# Mutating a nanobody at its interface with ribonuclease VapC

Target, the bacterial ribonuclease VapC: MSWLLDTNVLSEPHQRTPNRKVMDWLDAQPEAEMFVCAITLGELQSGAARLPEGPKRRRLLNWLNNDLRQRFAGRILPVDERVSLAWGNLLAANWRQPLPTVDSLIAATALAHGLTLATRNTQDMARTGASLFNPWEE

Starting nanobody: EVQLVESGGGLVQTGDSLRLSCAASGSDLSRSIMAWFRQAPGKQRELVARVYSDGSTKYADFAKVRFTISRDTAKQTVYLQMSSLRPEDTAVYYCAVEKSLLTYWGQGTQVTVSS

Computed backbone of the complex, before any changes:
Amino acid sequence: MSWLLDTNVLSEPHQRTPNRKVMDWLDAQPEAEMFVCAITLGELQSGAARLPEGPKRRRLLNWLNNDLRQRFAGRILPVDERVSLAWGNLLAANWRQPLPTVDSLIAATALAHGLTLATRNTQDMARTGASLFNPWEE
Amino acid sequence: EVQLVESGGGLVQTGDSLRLSCAASGSDLSRSIMAWFRQAPGKQRELVARVYSDGSTKYADFAKVRFTISRDTAKQTVYLQMSSLRPEDTAVYYCAVEKSLLTYWGQGTQVTVSS
Repeated sequence: MSWLLDTNVLSEPHQRTPNRKVMDWLDAQPEAEMFVCAITLGELQSGAARLPEGPKRRRLLNWLNNDLRQRFAGRILPVDERVSLAWGNLLAANWRQPLPTVDSLIAATALAHGLTLATRNTQDMARTGASLFNPWEE
Repeated sequence: EVQLVESGGGLVQTGDSLRLSCAASGSDLSRSIMAWFRQAPGKQRELVARVYSDGSTKYADFAKVRFTISRDTAKQTVYLQMSSLRPEDTAVYYCAVEKSLLTYWGQGTQVTVSS
């Protein structure tokens, strides 16, 4: 099974006390079956860049740029034509109750590539039709 | 909790071959990516090669022809076979394991290639 990892899953190993279920789930998965949306890199960059200049900000930016991006080289999925068309269909299906843009782009990436979206926020993604998995609850 | 011990480094001559080994312990690594990186003096650490849990491999351009990565899943050991060594291959070579979205590093083993 191949996974698209959301921001909250990517961040969990770096928390003070990472959730044991999440870490056990990550341990059980082949790393080669894990993918990241390019949009999610933007979310991580934004979260780090909003911190005051200091050791924590520097550690997070260093991790993002010198660990995560290198680790996932070849497994970072862009918002390309394929994803964009899937996103357009998703927007049309939800015309009356618009989806948040970032969430809909991530969901469209999962749909276009046939991936299961691993996220804590499955309720926020419920209308997207993407296959969802919450490693905090499993 | 992951522990990595590199071995096999040393001083060799241009054109020689050398085999690096890295024994990993502390966790089941059968689903993890194992890798070799290197860092020459004054340069950034750079990927040499990765071996994935399914046995597939990925190499840096400089390593594709002369280096071979392999793993022994039963022993949780990764190897780097280096052939036709050149002085520019002189570096500290680091074993790495990519597991649970974390990278674990060994202490490194020095490889020095004299002219």

The site is largely helical. The nanobody's CDR3 loop meets a hydrophobic pocket formed by VapC's Leu5, Leu10, Pro13, Leu26 and Phe72, bordered by the charged Asp27, Asp67 and Arg71. CDR1 lies along target residues Ala28 to Glu31. Numbering is sequential along each chain and follows no antibody scheme.

All structures and outcomes here come from computation rather than measurement. Each candidate is built on, and compared with, the best design so far, called the reference.

## CDR3 at the pocket

The first candidate carries Ser100Phe, replacing a serine that hydrogen-bonds to target Asp27. Its predicted grip is far looser than before. No reliable pose emerges; a bulky ring that cannot make that bond may be a poor neighbour for the carboxylate.

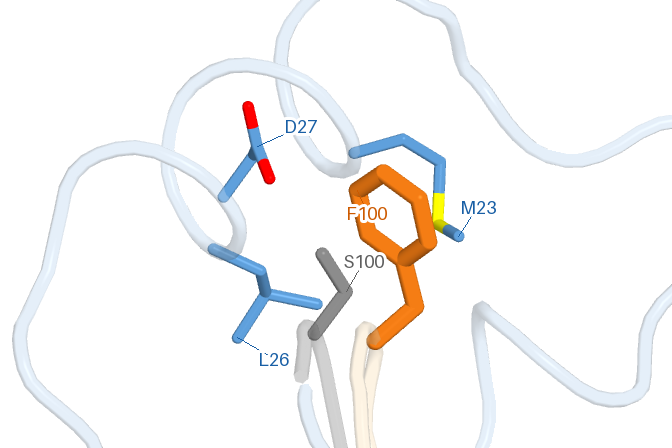
Ser100Phe is shown with the old side chain gray, the new one orange, and target Met23, Leu26 and Asp27 blue. In every panel, a dashed line is a polar contact in that particular model; the discussion ignores those that don't recur across predictions.

Leu101Gly removes the side chain that sits in the pocket. Set against the reference, its modelled binding is far inferior. The nanobody cannot be placed with confidence, plausibly because glycine leaves the pocket empty and loosens the loop.

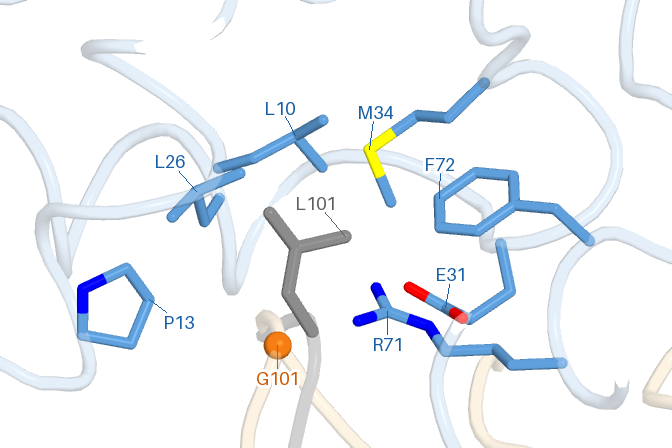
Leu101Gly is shown among target Leu10, Pro13, Leu26 and Phe72.

## CDR1 beside target Glu31

Ile33Gln changes a residue resting against target Glu31. Computationally, this candidate binds more favorably and becomes the reference. Gln33 keeps the packing and adds a hydrogen bond to Glu31, suggesting that an amide suits this acidic neighbour better than a hydrocarbon does. The gain comes despite lost hydrogen bonds from binder Arg50 to the target's Gln70 backbone and from the binder's Leu101 backbone to target Arg71.

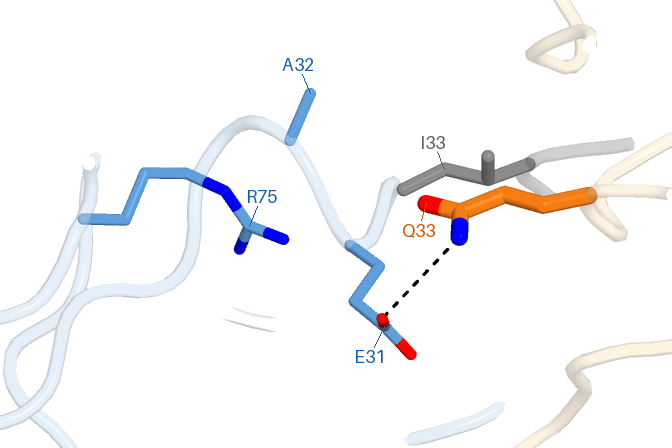
Ile33Gln is shown with target Glu31, Ala32 and Arg75.

## The pocket and its rim

Leu102Ser replaces a CDR3 leucine that leans on target Pro13 and hydrogen-bonds through its backbone to target Arg71. When it is introduced, predicted binding declines. The backbone bond survives, but the Pro13 contact disappears. That nonpolar packing seems to outweigh the contacts gained elsewhere with target Gln70 and Arg71.

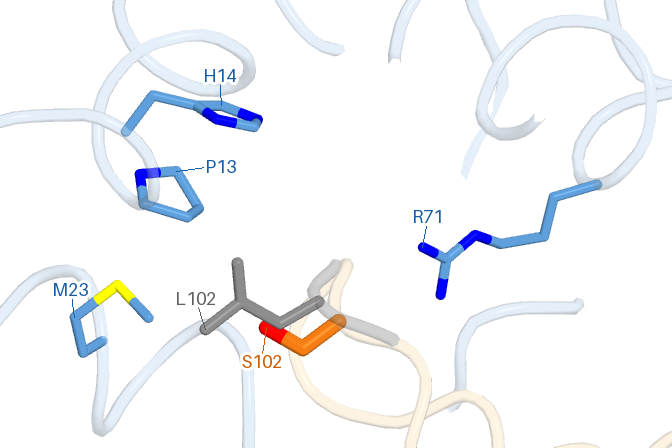
Leu102Ser is shown near target Pro13, His14 and Arg71.

Leu101Ile and Thr103Asp together alter the pocket leucine and a threonine hydrogen-bonded to target Asp67 and Arg71. The pair pushes computed binding sharply downward. Ile101 loses target Leu5 and Glu31, while Asp103 forms a salt bridge with Arg71 but gives up Asp67. The pose shifts, and binder Gln33 parts from Glu31. Either isoleucine's branching or a negative charge near Asp67 could be responsible.

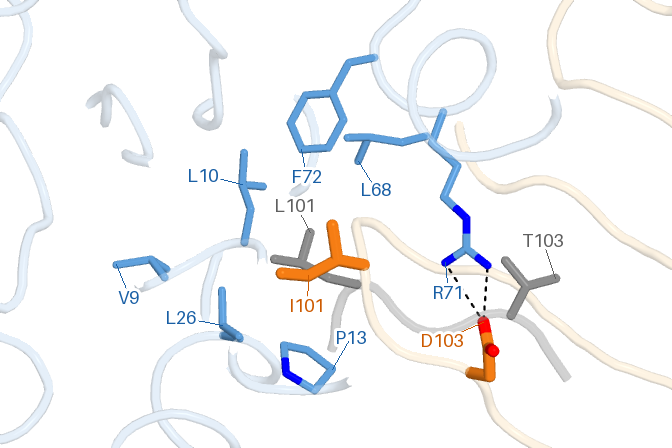
Leu101Ile and Thr103Asp are shown with target Leu10, Pro13, Leu26, Arg71 and Phe72.

Leu101Arg puts a charged side chain in place of the pocket leucine. It yields a binder expected to grip far less firmly. No dependable pose is found, consistent with the cost of burying a charge among nonpolar residues.

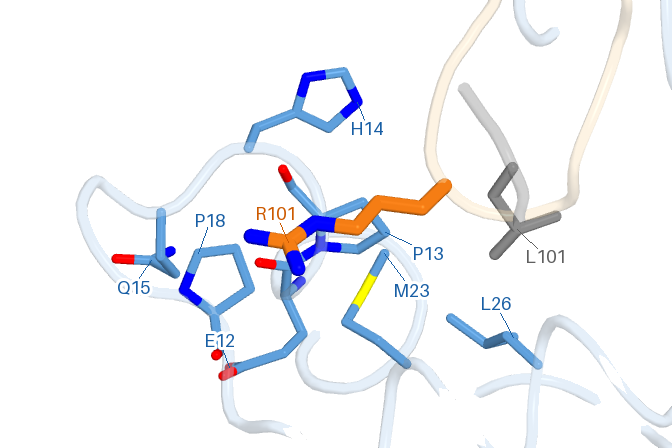
Leu101Arg is laid onto the earlier design's pose, near target Pro13, His14, Met23 and Leu26.

Leu102Val shortens the side chain lying against target Pro13 while keeping it nonpolar. The modelled grip is looser than the reference's. Like serine, valine retains the backbone bond to target Arg71 but misses Pro13, so reach appears to matter as well as hydrophobicity.

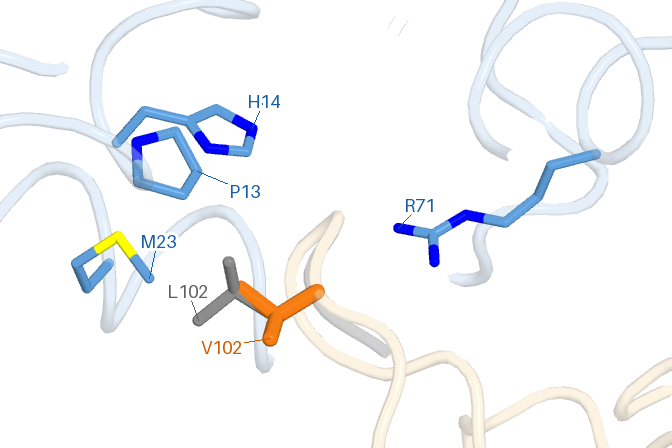
Leu102Val is shown near target Pro13, His14 and Arg71.

Ser100Leu and Leu101Phe enlarge both the pocket residue and the adjacent serine, which in this reference only grazes target Pro13, Met23, Leu26 and Asp27. Against the reference, predicted binding proves far inferior. Crowding is possible, but there is no trustworthy pose, and the two effects cannot be separated here.

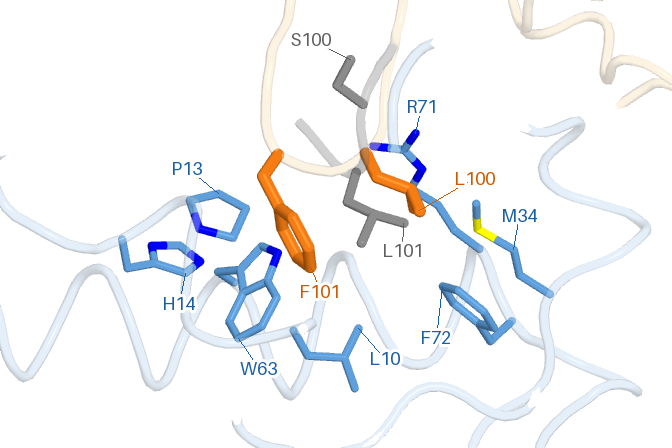
Ser100Leu and Leu101Phe are shown with target Leu10, Pro13, Trp63 and Phe72.

## The CDR2 and CDR1 flanks

Arg50Ser and Lys58Ile remove positive charges from CDR2, where Arg50 brushes target Gln70 and Arg71, and Lys58 just reaches target Ala73. Computationally, the candidate binds far less favorably. Its placement is uncertain, and such light contacts do not explain so large a loss.

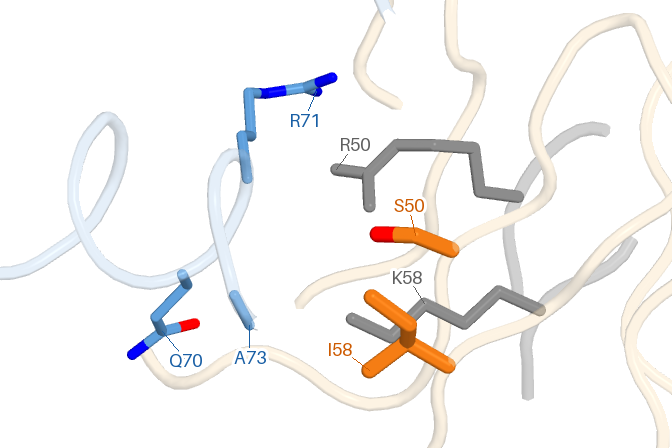
Arg50Ser and Lys58Ile are shown with target Gln70, Arg71 and Ala73.

Asp28Gly and Arg31Phe change CDR1, where the aspartate has no lasting target contact and the arginine rests on target Ala28. With both introduced, predicted binding improves, and this candidate becomes the reference. Phe31 spreads across target Ala28, Gln29 and Pro30, Gly28 skims target Asp27, and binder Leu101 loses touch with target Glu31. The ring may cover this stretch better, and removing an acid near Asp27 may ease repulsion; neither mutation can be credited alone.

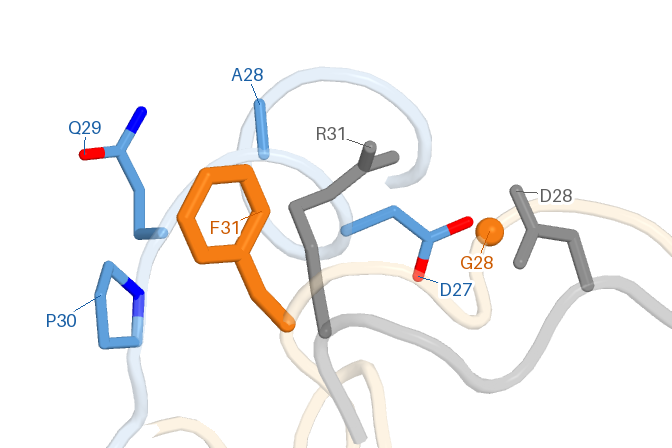
Asp28Gly and Arg31Phe are shown along target Asp27, Ala28, Gln29 and Pro30.

Gly28Tyr places a large ring where glycine makes only faint contact with target Asp27. This pushes modelled binding downward. Tyr28 does lie against Asp27, so lost contacts are not the explanation; perhaps the loop benefits from glycine's flexibility.

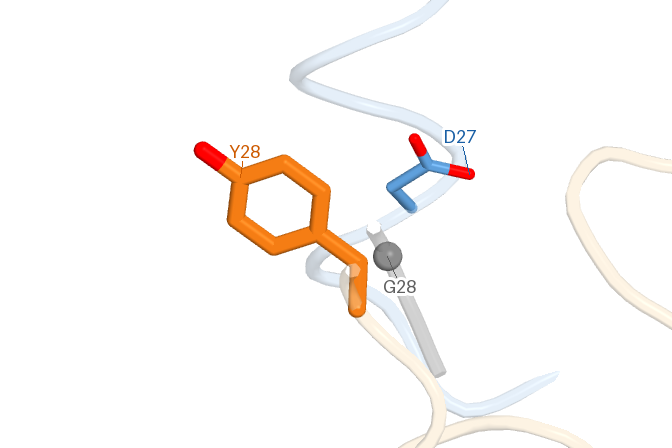
Gly28Tyr is shown beside target Asp27.

## CDR3 across the pocket and its charged borders

Leu101Phe, now on its own, swaps the pocket leucine for an aromatic residue. It yields a binder predicted to grip less firmly. The ring keeps leucine's pocket partners and also reaches target Met34 and Trp63, with a backbone hydrogen bond to the latter. Extra contacts need not mean a better fit: the pocket probably matches leucine's shape more closely.

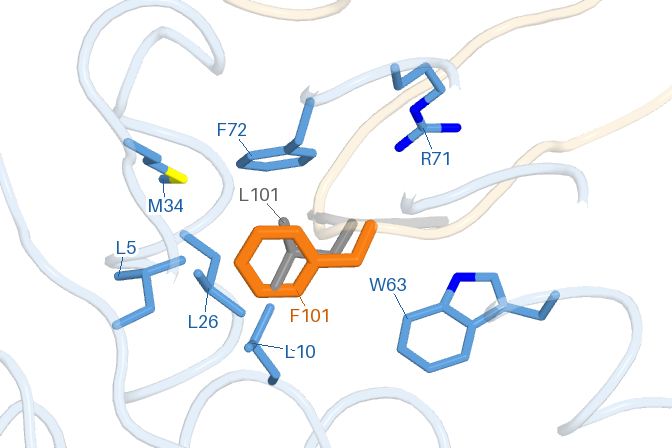
Leu101Phe is shown among target Leu5, Leu10, Leu26, Met34, Trp63 and Phe72.

Phe31Glu with Leu101Phe combines that pocket swap with an acid in place of the ring covering target Ala28 to Pro30. The expected grip is far looser, and no convincing pose results. Since Leu101Phe alone costs less, the glutamate likely adds harm, perhaps through lost packing or repulsion from the target's Asp27 and Glu31.

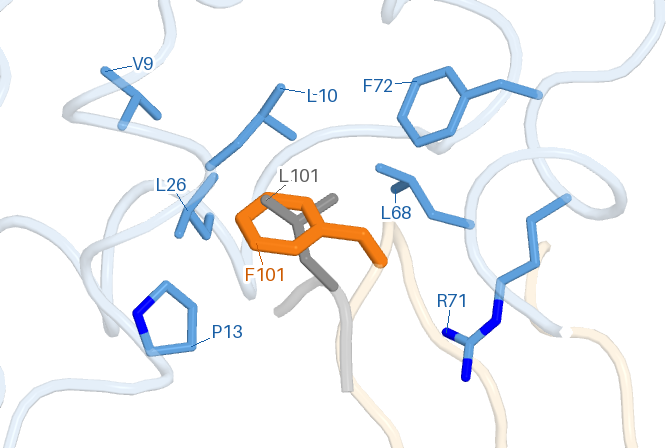
This candidate's Leu101Phe is shown with target Leu10, Pro13, Leu26 and Phe72.

Thr103Asn exchanges the threonine bonded to target Asp67 and Arg71 for another neutral, polar residue. Set against the reference, its computed binding is about the same, so threonine stays. Asn103 bonds only to Asp67, suggesting that this position's bond to Arg71 is dispensable.

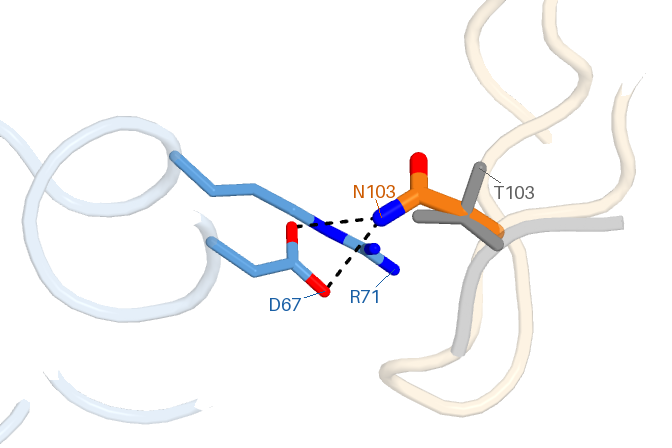
Thr103Asn is shown with target Asp67 and Arg71.

Glu98Pro replaces a glutamate lying against target Arg71. Computationally, this candidate binds far less favorably, with no well-defined pose. Proline may distort the start of CDR3, and it also removes a negative charge beside the arginine.

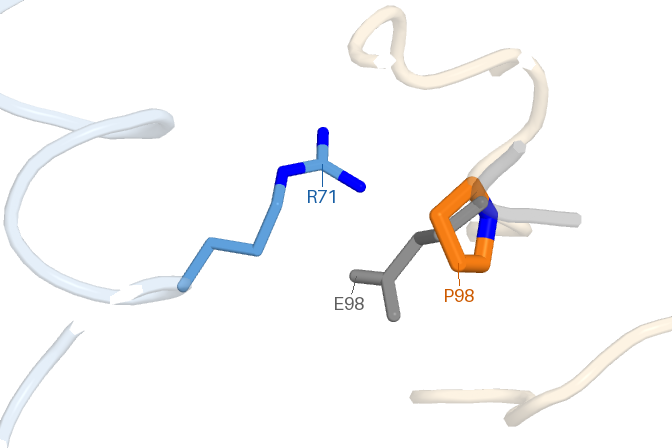
Glu98Pro is shown beside target Arg71.

Ser100Arg replaces a serine that, in the current reference, touches target Leu26 and hydrogen-bonds to target Asp27. When it is introduced, predicted binding improves, and the mutation is carried forward. Arg100 lies along target Met23 and Asp27 and forms salt bridges with Asp24 and Asp27. A long, flexible, positive side chain appears to complement this acidic border in a way that phenylalanine cannot.

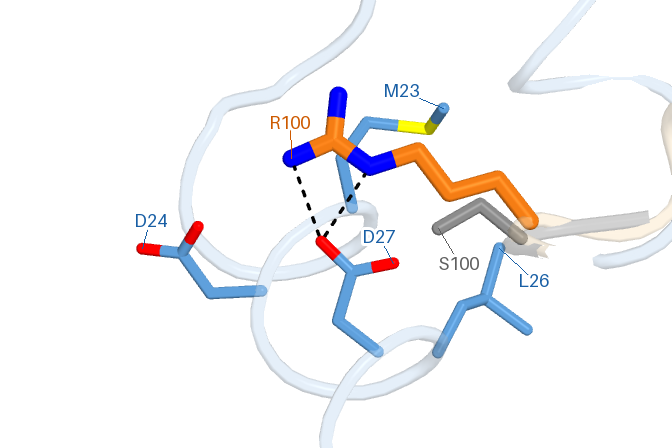
Ser100Arg is shown with target Met23, Asp24, Leu26 and Asp27.

Arg100Tyr and Leu102Gly replace that salt-bridging arginine and the leucine against target Pro13. Together they push predicted binding steeply downward. The pose is unresolved; losing the charge pairing, the rim packing or both could account for the drop.

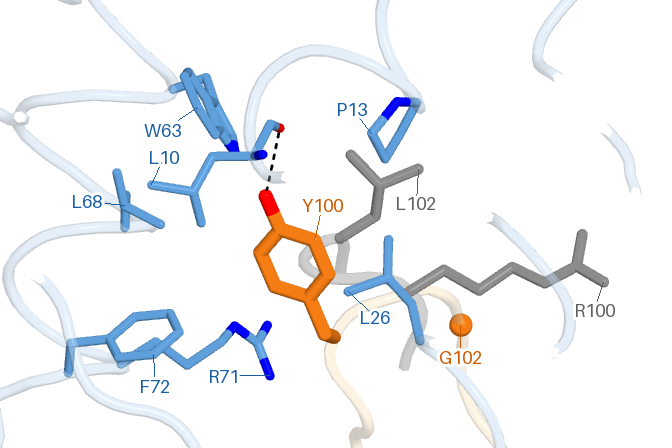
Arg100Tyr and Leu102Gly are shown with target Pro13, Leu26, Trp63 and Arg71.

## The whole interface

The best design carries Asp28Gly, Arg31Phe, Ile33Gln and Ser100Arg, and is predicted to bind far better than the starting nanobody, in a confidently modelled pose.

Its sequence: EVQLVESGGGLVQTGDSLRLSCAASGSGLSFSQMAWFRQAPGKQRELVARVYSDGSTKYADFAKVRFTISRDTAKQTVYLQMSSLRPEDTAVYYCAVEKRLLTYWGQGTQVTVSS

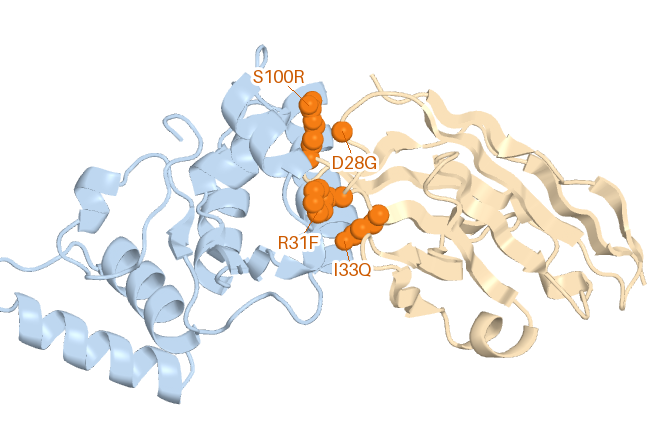
The final complex shows VapC in pale blue and the nanobody in pale orange, with side chains that differ from the start as orange spheres.

The predictions favor a binder anchored by Leu101 in VapC's hydrophobic pocket, with Leu102 long enough to reach target Pro13. Around that core they favor positive side chains at the acidic border, where binder Lys99 pairs with target Asp27 and binder Arg100 with target Asp24 and Asp27. At the other border, binder Glu98 stays against target Arg71, and a neutral hydrogen-bonding residue at 103, threonine or asparagine, meets target Asp67.

In CDR1, the favored combination is glycine at 28, phenylalanine at 31 over target Ala28 to Pro30, and glutamine at 33 against target Glu31, although the final model retains only the glutamine's packing and not its hydrogen bond.

The predictions argue against emptying, charging or enlarging binder position 101, shortening 102, placing an aromatic ring at 28 or 100, or putting proline at 98. An acid at 31 probably hurts as well, and replacing CDR2's Arg50 and Lys58 together is disfavored despite their slight contact with the target.